# Shaping a nanobody against the chaperone FliT

The target is Shewanella FliT, the flagellar chaperone for FliD: MTSQQSALAQVNQDVAATLAALANTPSEDVNSDDLVSKLQELSLQRQNILDVLLADETLTDVSFWQEQWQLTQTFSQGAIEARDHRQSLLHAGRQTTRHINMYQSIDDNR

The starting nanobody is: QVQLQESGGGSVQPGGSLTLSCAASGYTSGILISGWFRQAPGKENEGVAAIFISTGPATYADSVKGRFTISRDNAKDTVYLRMNSLKPEDTAIYYCASMVRDRRSGELLAYWGQGTQVTVSS

The two are predicted to dock like this:
Amino acid sequence: MTSQQSALAQVNQDVAATLAALANTPSEDVNSDDLVSKLQELSLQRQNILDVLLADETLTDVSFWQEQWQLTQTFSQGAIEARDHRQSLLHAGRQTTRHINMYQSIDDNR
Amino acid sequence: QVQLQESGGGSVQPGGSLTLSCAASGYTSGILISGWFRQAPGKENEGVAAIFISTGPATYADSVKGRFTISRDNAKDTVYLRMNSLKPEDTAIYYCASMVRDRRSGELLAYWGQGTQVTVSS
Repeated sequence: MTSQQSALAQVNQDVAATLAALANTPSEDVNSDDLVSKLQELSLQRQNILDVLLADETLTDVSFWQEQWQLTQTFSQGAIEARDHRQSLLHAGRQTTRHINMYQSIDDNR
Repeated sequence: QVQLQESGGGSVQPGGSLTLSCAASGYTSGILISGWFRQAPGKENEGVAAIFISTGPATYADSVKGRFTISRDNAKDTVYLRMNSLKPEDTAIYYCASMVRDRRSGELLAYWGQGTQVTVSS
């Protein structure tokens, strides 16, 4: 296992742990904001490692790429679910502001 | 956004051959690596073969080396799995998958097809 593959394995574990913690943390909790920031940082780290491996066309066995395909889908779905749950709670309290911003964006694009 | 459509599955006798196709549509210029995976009854999903789309290097599971060949036709946005010398243990649902760089966000995304059944029985 290369140093990039070892770093990827650690980041994958950290992303999974952060998503699990987000699933168990109410969105109004200050720790929820810290966990979202951590997830964003880890996701960028993960993408950078995968970019190196993809550009180098690393010819590891197919099971390595299978794992990364599966984890990429799992992590993307987990992040979407965490964002949607948080957005739903914030949306109930901030609906008017979002509608105003949507209309302003459409006018500006004319 | 990428859609993947598998075809070519079916039933064959041991020793027979099949060729699976995976046609990609949508933002296909962002596809970096594509592959085939399979799931047999009662078993975990297993990687079969993968190919780097731009340059063509390919890797295979040990269980299929020498029998299966992955290839691509970039003009048709299609990846193939030519399966020869089929064995009963090759019986599975075969899935096409791709990893794609999203044009707008630069994010790496994974896409999967619906699967096609391959049955090898005596």

The site is mostly helical. Nanobody I33 rests on a hydrophobic patch formed by FliT L54, W65 and W69, while framework and CDR3 residues gather around that last tryptophan. Polar FliT residues, including Q47, D51 and E57, supply further contacts.

Each chain is numbered sequentially, without an antibody scheme, and residues belong to the nanobody unless marked as FliT's. All structures and binding effects here are computed predictions, not measurements.

## 1. I33S

After I33S, the binder is predicted to show a large loss in affinity relative to the starting design. In CDR1, I33 touches FliT L54, W65 and W69 at once, and a small, polar serine probably cannot cover this patch. The variant has no reliably modelled binding position, so its new contacts are unknown.

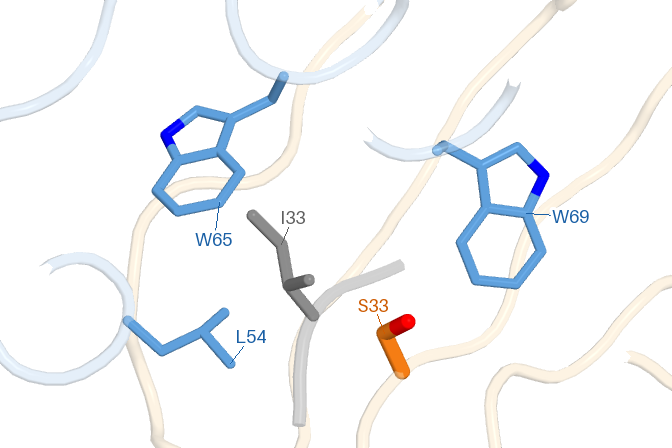
I33S beside FliT L54, W65 and W69, with the old side chain gray, the new one orange and target residues blue. Each close-up shows one of several predicted models, with close polar atoms joined by dashes; only those that persist from model to model count as bonds in the text.

## 2. P57T

In this binder, P57T boosts predicted binding. The CDR2 proline only rests against FliT E57, whereas threonine keeps that contact and adds a hydrogen bond. Pairing a hydroxyl with a carboxylate plausibly helps, although nearby contacts also rearrange and the framework loses its hydrogen bonds to FliT Q66. This variant becomes the current lead.

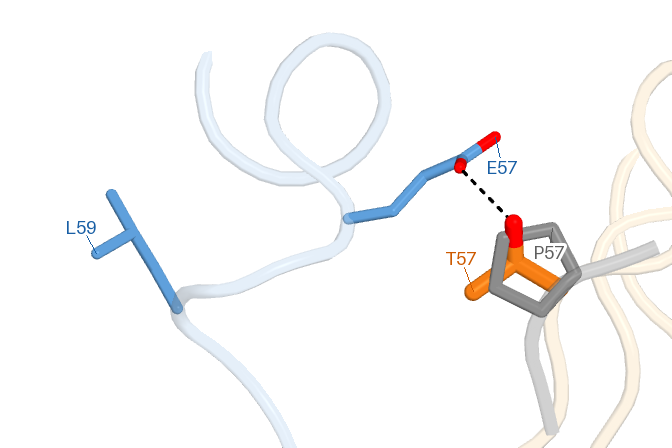
P57T with FliT E57 and L59.

## 3. A58L

Incorporating A58L is expected to reduce affinity sharply. Neither side chain at this CDR2 position makes lasting contact with the target, but the nanobody shifts, and F52 and T55 lose interactions with FliT E57. The bulkier leucine may act indirectly by disturbing the loop. A58 stays.

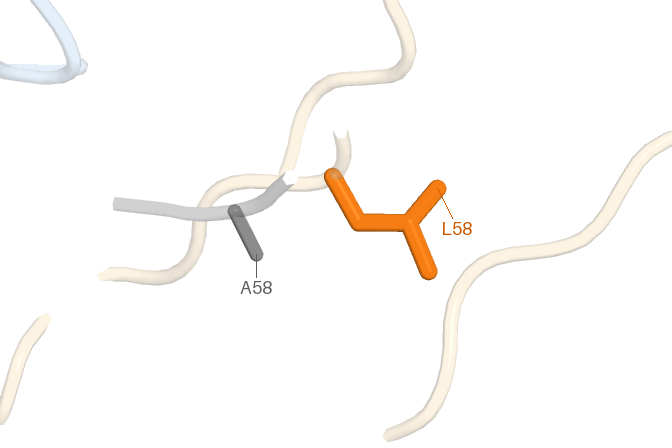
A58L, with no FliT residue near enough to draw.

## 4. E107V

Carrying E107V, the binder is predicted to bind the target much as before. Glutamate and valine alike only graze FliT Q47 from CDR3, so removing the charge seems to matter little in this setting. The current lead is unchanged.

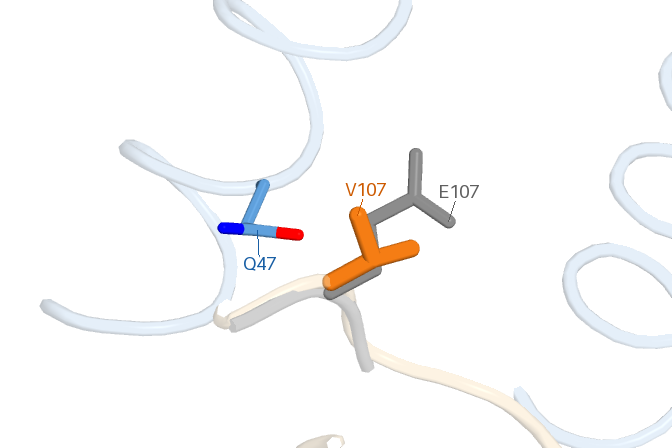
E107V near FliT Q47.

## 5. A50S and R101K

With A50S and R101K, modelled binding weakens greatly. In CDR2, serine touches FliT V62 as alanine does, and in CDR3, lysine preserves the salt bridge to FliT D51. Elsewhere, M99 leaves FliT Q68 while some backbone hydrogen bonds form. These contacts do not explain so large a loss, and neither replacement can be singled out. Both are dropped.

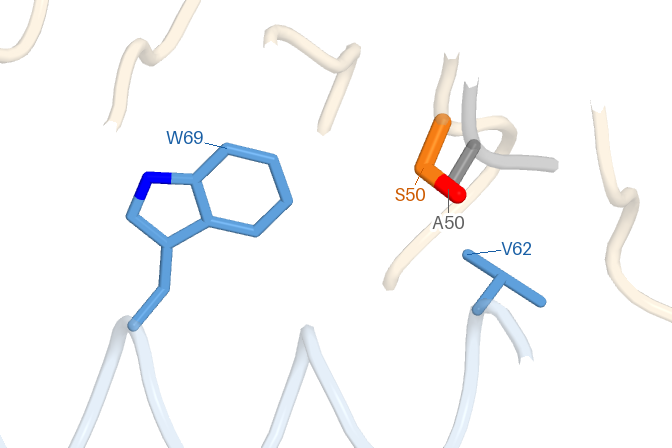
A50S with FliT V62 and W69.

## 6. L108S

After L108S, computed affinity falls below that of the current lead. The CDR3 leucine lies against FliT L50 and L54, while serine instead hydrogen-bonds to FliT Q47 through its backbone and side chain. Here the polar bonds apparently fail to repay the lost hydrophobic contact, and the replacement is not kept.

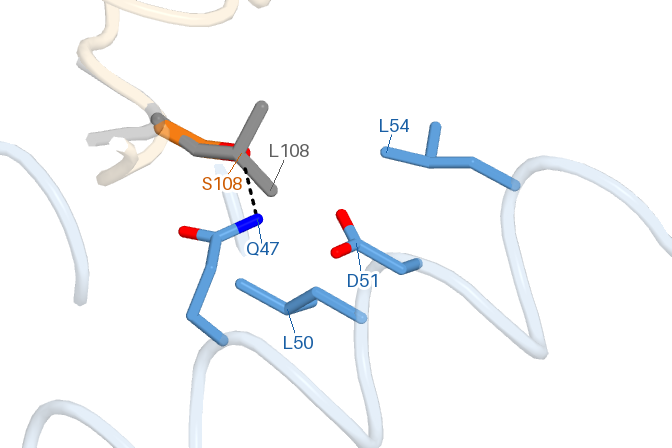
L108S among FliT Q47, L50, D51 and L54.

## 7. T55K and E107M

Incorporating T55K and E107M leaves predicted affinity about the same. In CDR2, lysine still touches FliT E57 but lacks threonine's hydrogen bond to it. In CDR3, methionine reaches FliT Y103, where glutamate only skims FliT Q47. The effects may cancel or may both be small, and neither replacement is adopted.

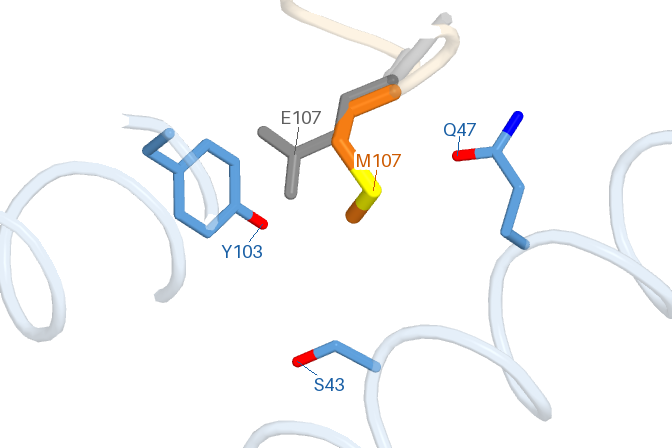
E107M with FliT S43, Q47 and Y103.

## 8. F52T

In this binder, F52T is predicted to strengthen binding. The CDR2 phenylalanine spans FliT L54, E57 and W65, while threonine touches only the leucine. T55 and T57 also lose their hydrogen bonds to FliT E57.

In exchange, the backbones of N45 and G47 bond to FliT Q66 again, and A50 moves from FliT V62 to FliT W69. A smaller side chain may let the framework settle more favorably. The current lead now carries F52T and P57T.

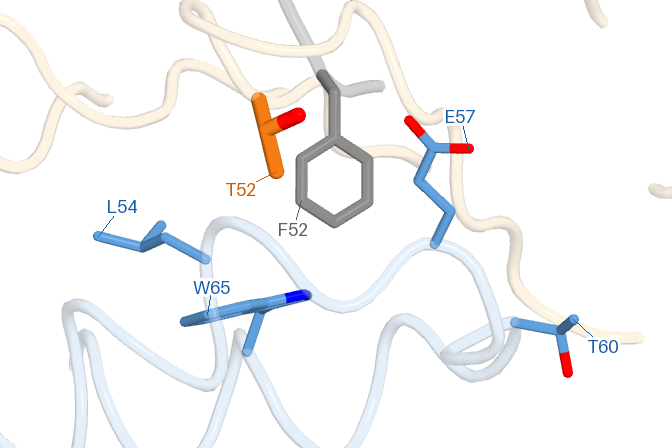
F52T with FliT L54, E57, T60 and W65.

## 9. L108S

Given L108S, the new lead is expected to bind about as readily as before. Serine again hydrogen-bonds to FliT Q47, but the leucine it replaces now rests on that same glutamine instead of FliT L50 and L54. There is probably less hydrophobic contact to lose than in variant 6. The current lead stands.

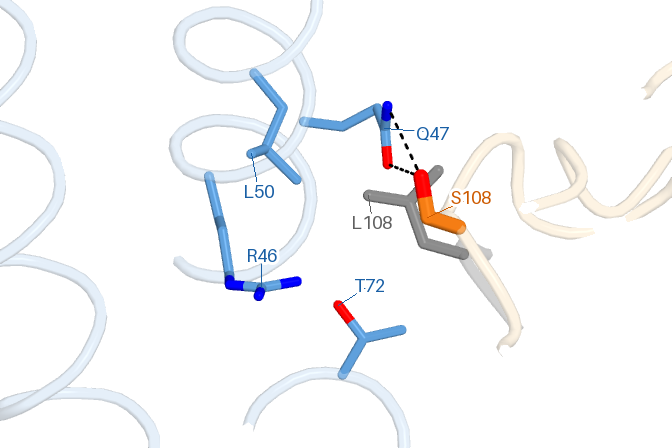
L108S with FliT R46, Q47, L50 and T72.

## 10. L32Y and L109Y

With L32Y and L109Y, predicted binding weakens severely. Y32 in CDR1 keeps leucine's contact with FliT L54, and Y109 in CDR3 firms up a glancing contact with FliT S76. However, T57 parts from FliT E57, and G106 loses its backbone bond to FliT Q47. Either larger ring could be straining the fit, and both are discarded.

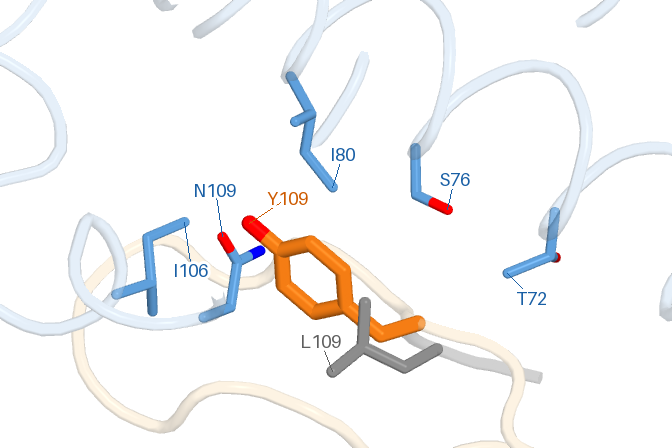
L109Y with FliT T72, S76, I80, I106 and N109.

## 11. E107V and L108S

After E107V and L108S, the binder shows a predicted gain in affinity over the current lead. E107, which in this lead forms a salt bridge with FliT R83, gives way to a valine nestled against FliT S43 and L44. S108 hydrogen-bonds to FliT Q47, which leucine merely touches.

Serine alone is neutral in variant 9, as is valine on the earlier lead in variant 4. The two may therefore cooperate, with serine letting the loop bring valine to a nonpolar partner. Both join the current lead.

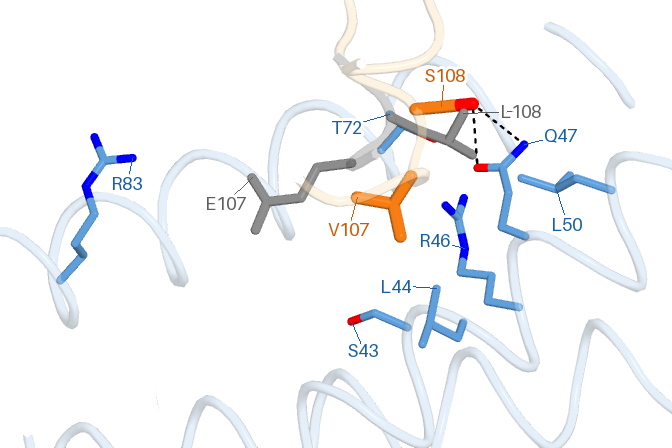
E107V and L108S with FliT S43, L44, R46, Q47, L50, T72 and R83.

## 12. R104D

In this binder, R104D does not appreciably alter modelled binding. The CDR3 arginine only brushes FliT D107, and aspartate only brushes FliT S105. Tolerance of a charge reversal suggests a peripheral position. R104 is retained.

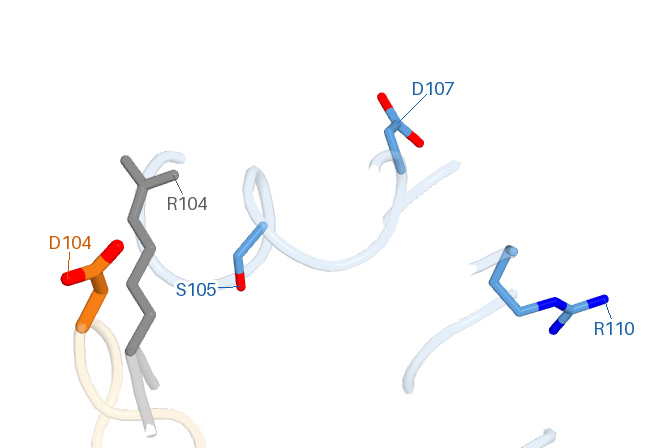
R104D near FliT S105, D107 and R110.

## 13. T52I and G106I

Incorporating T52I and G106I greatly reduces computed affinity. I52 presses on FliT L54, which threonine now scarcely reaches, and I106 meets FliT Q40, whereas glycine grazes FliT Q47. Meanwhile, T55 and T57 lose their hold on FliT E57. Added bulk may displace CDR2, or losing glycine may constrain CDR3. The causes cannot be separated, and neither replacement is kept.

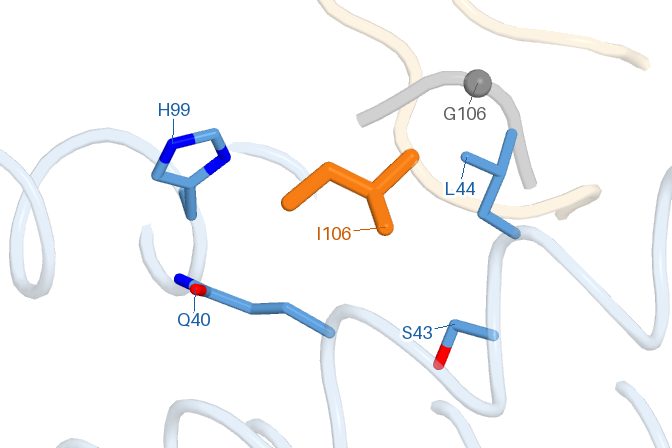
G106I with FliT Q40, S43, L44 and H99, the old binder overlaid on the new pose.

## 14. M99E

Bearing M99E, the binder is predicted to bind less readily. The CDR3 methionine lies across FliT W65, W69 and T72. Glutamate keeps the latter two and hydrogen-bonds to the threonine, but loses FliT W65, and the S98 backbone bond to FliT W69 disappears. A charge probably suits this aromatic surface poorly, so M99 stays.

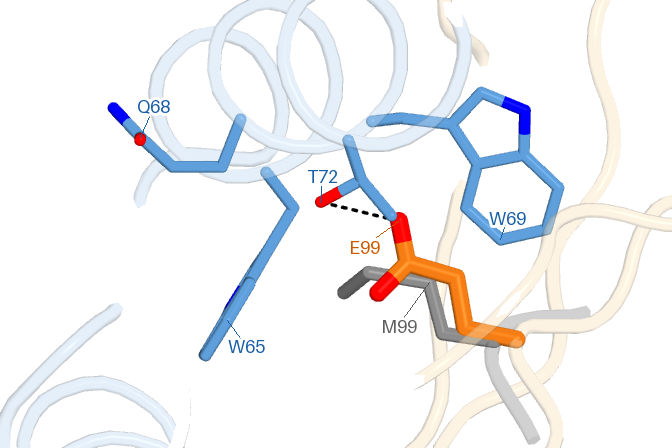
M99E with FliT W65, Q68, W69 and T72.

## 15. S105D and L109F

With S105D and L109F, both in CDR3, predicted binding holds steady. Aspartate, like serine, hardly reaches FliT L44. Phenylalanine makes fuller contact with FliT S76 than leucine does, but a ring against a small polar residue may add little. The current lead is unchanged.

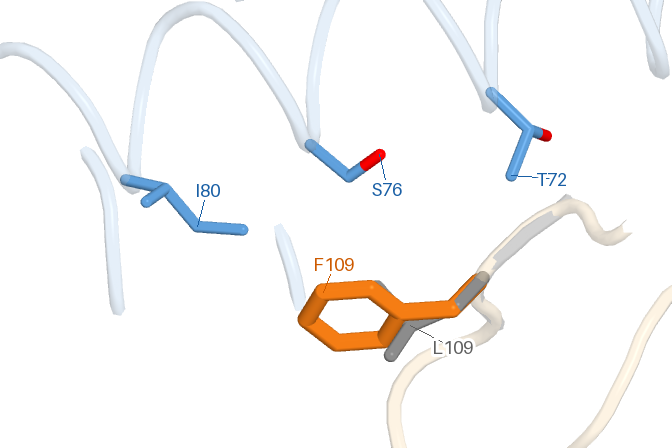
L109F with FliT T72, S76 and I80.

## 16. I53S

After I53S, expected affinity is on a par with the current lead's. Neither residue at this CDR2 position consistently touches FliT, which probably explains why size and polarity can change at little cost. I53 remains.

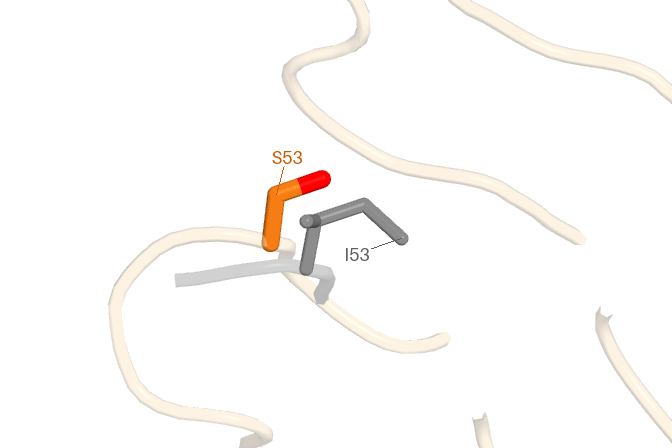
I53S, with no FliT residue close enough to show.

## 17. S98P

In this binder, S98P reduces predicted binding. The backbone of S98 in CDR3 hydrogen-bonds to FliT W69, while proline makes only faint contact there. Its rigid ring may disturb the geometry of that bond, and a new contact between Q1 and FliT N109 apparently does not compensate. S98 stays.

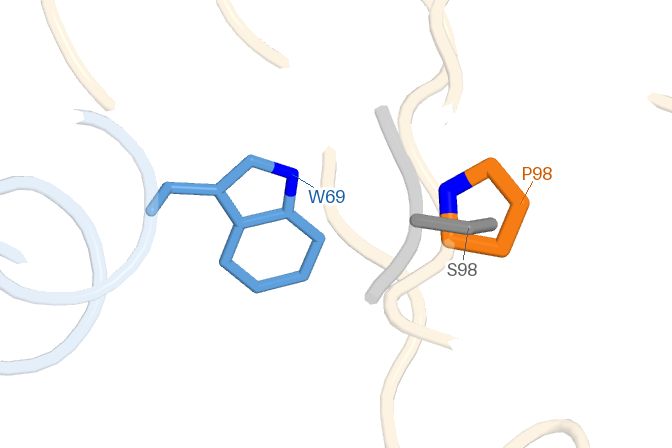
S98P beside FliT W69.

## 18. R104D and S108A

Incorporating R104D and S108A is not expected to alter affinity appreciably. Position 104 loses its marginal contact with FliT D107. Alanine gives up the side-chain hydrogen bond to FliT Q47 but keeps the backbone one, suggesting that the hydroxyl is dispensable. The current lead stands.

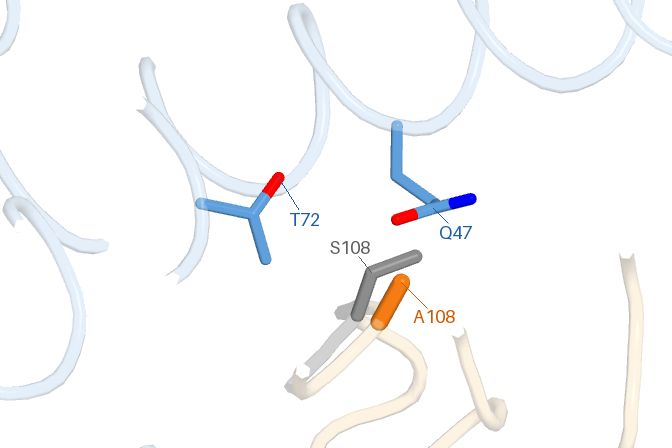
S108A with FliT Q47 and T72.

## The final design

The best design is variant 11, which carries F52T, P57T, E107V and L108S and is predicted to bind far better than the starting nanobody.

Its sequence is: QVQLQESGGGSVQPGGSLTLSCAASGYTSGILISGWFRQAPGKENEGVAAITISTGTATYADSVKGRFTISRDNAKDTVYLRMNSLKPEDTAIYYCASMVRDRRSGVSLAYWGQGTQVTVSS

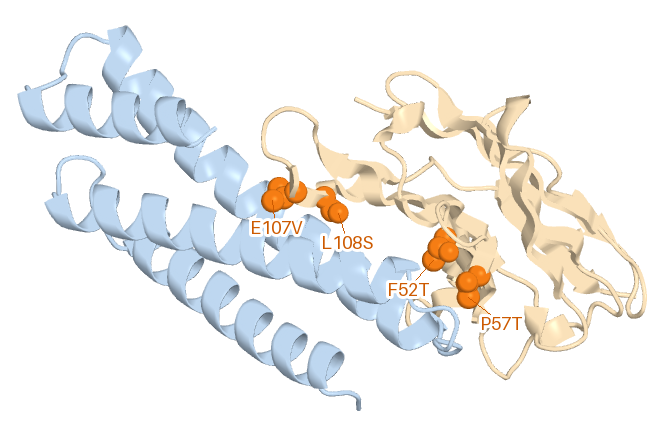
The final complex, with FliT pale blue, the nanobody pale orange and side chains that differ from the start as orange spheres.

## What FliT wants from a binder

The predictions favor hydrophobic side chains, I33 and M99, over FliT W65 and W69, with the S98 backbone bond preserved. Around this core, the final model has L32 on FliT L54, framework contacts with FliT Q66, W69 and Q73, and R101 paired with FliT D51.

In CDR2, they favor compact threonines at 52 and 57. In CDR3, they favor valine at 107 against FliT S43 and L44, together with a small residue at 108 whose backbone bonds to FliT Q47. Positions 53, 104 and 105 appear tolerant.

The predictions disfavor serine at 33, leucine at 58, proline at 98 and glutamate at 99. They also disfavor A50S with R101K, L32Y with L109Y, and T52I with G106I, though these are judged only as pairs.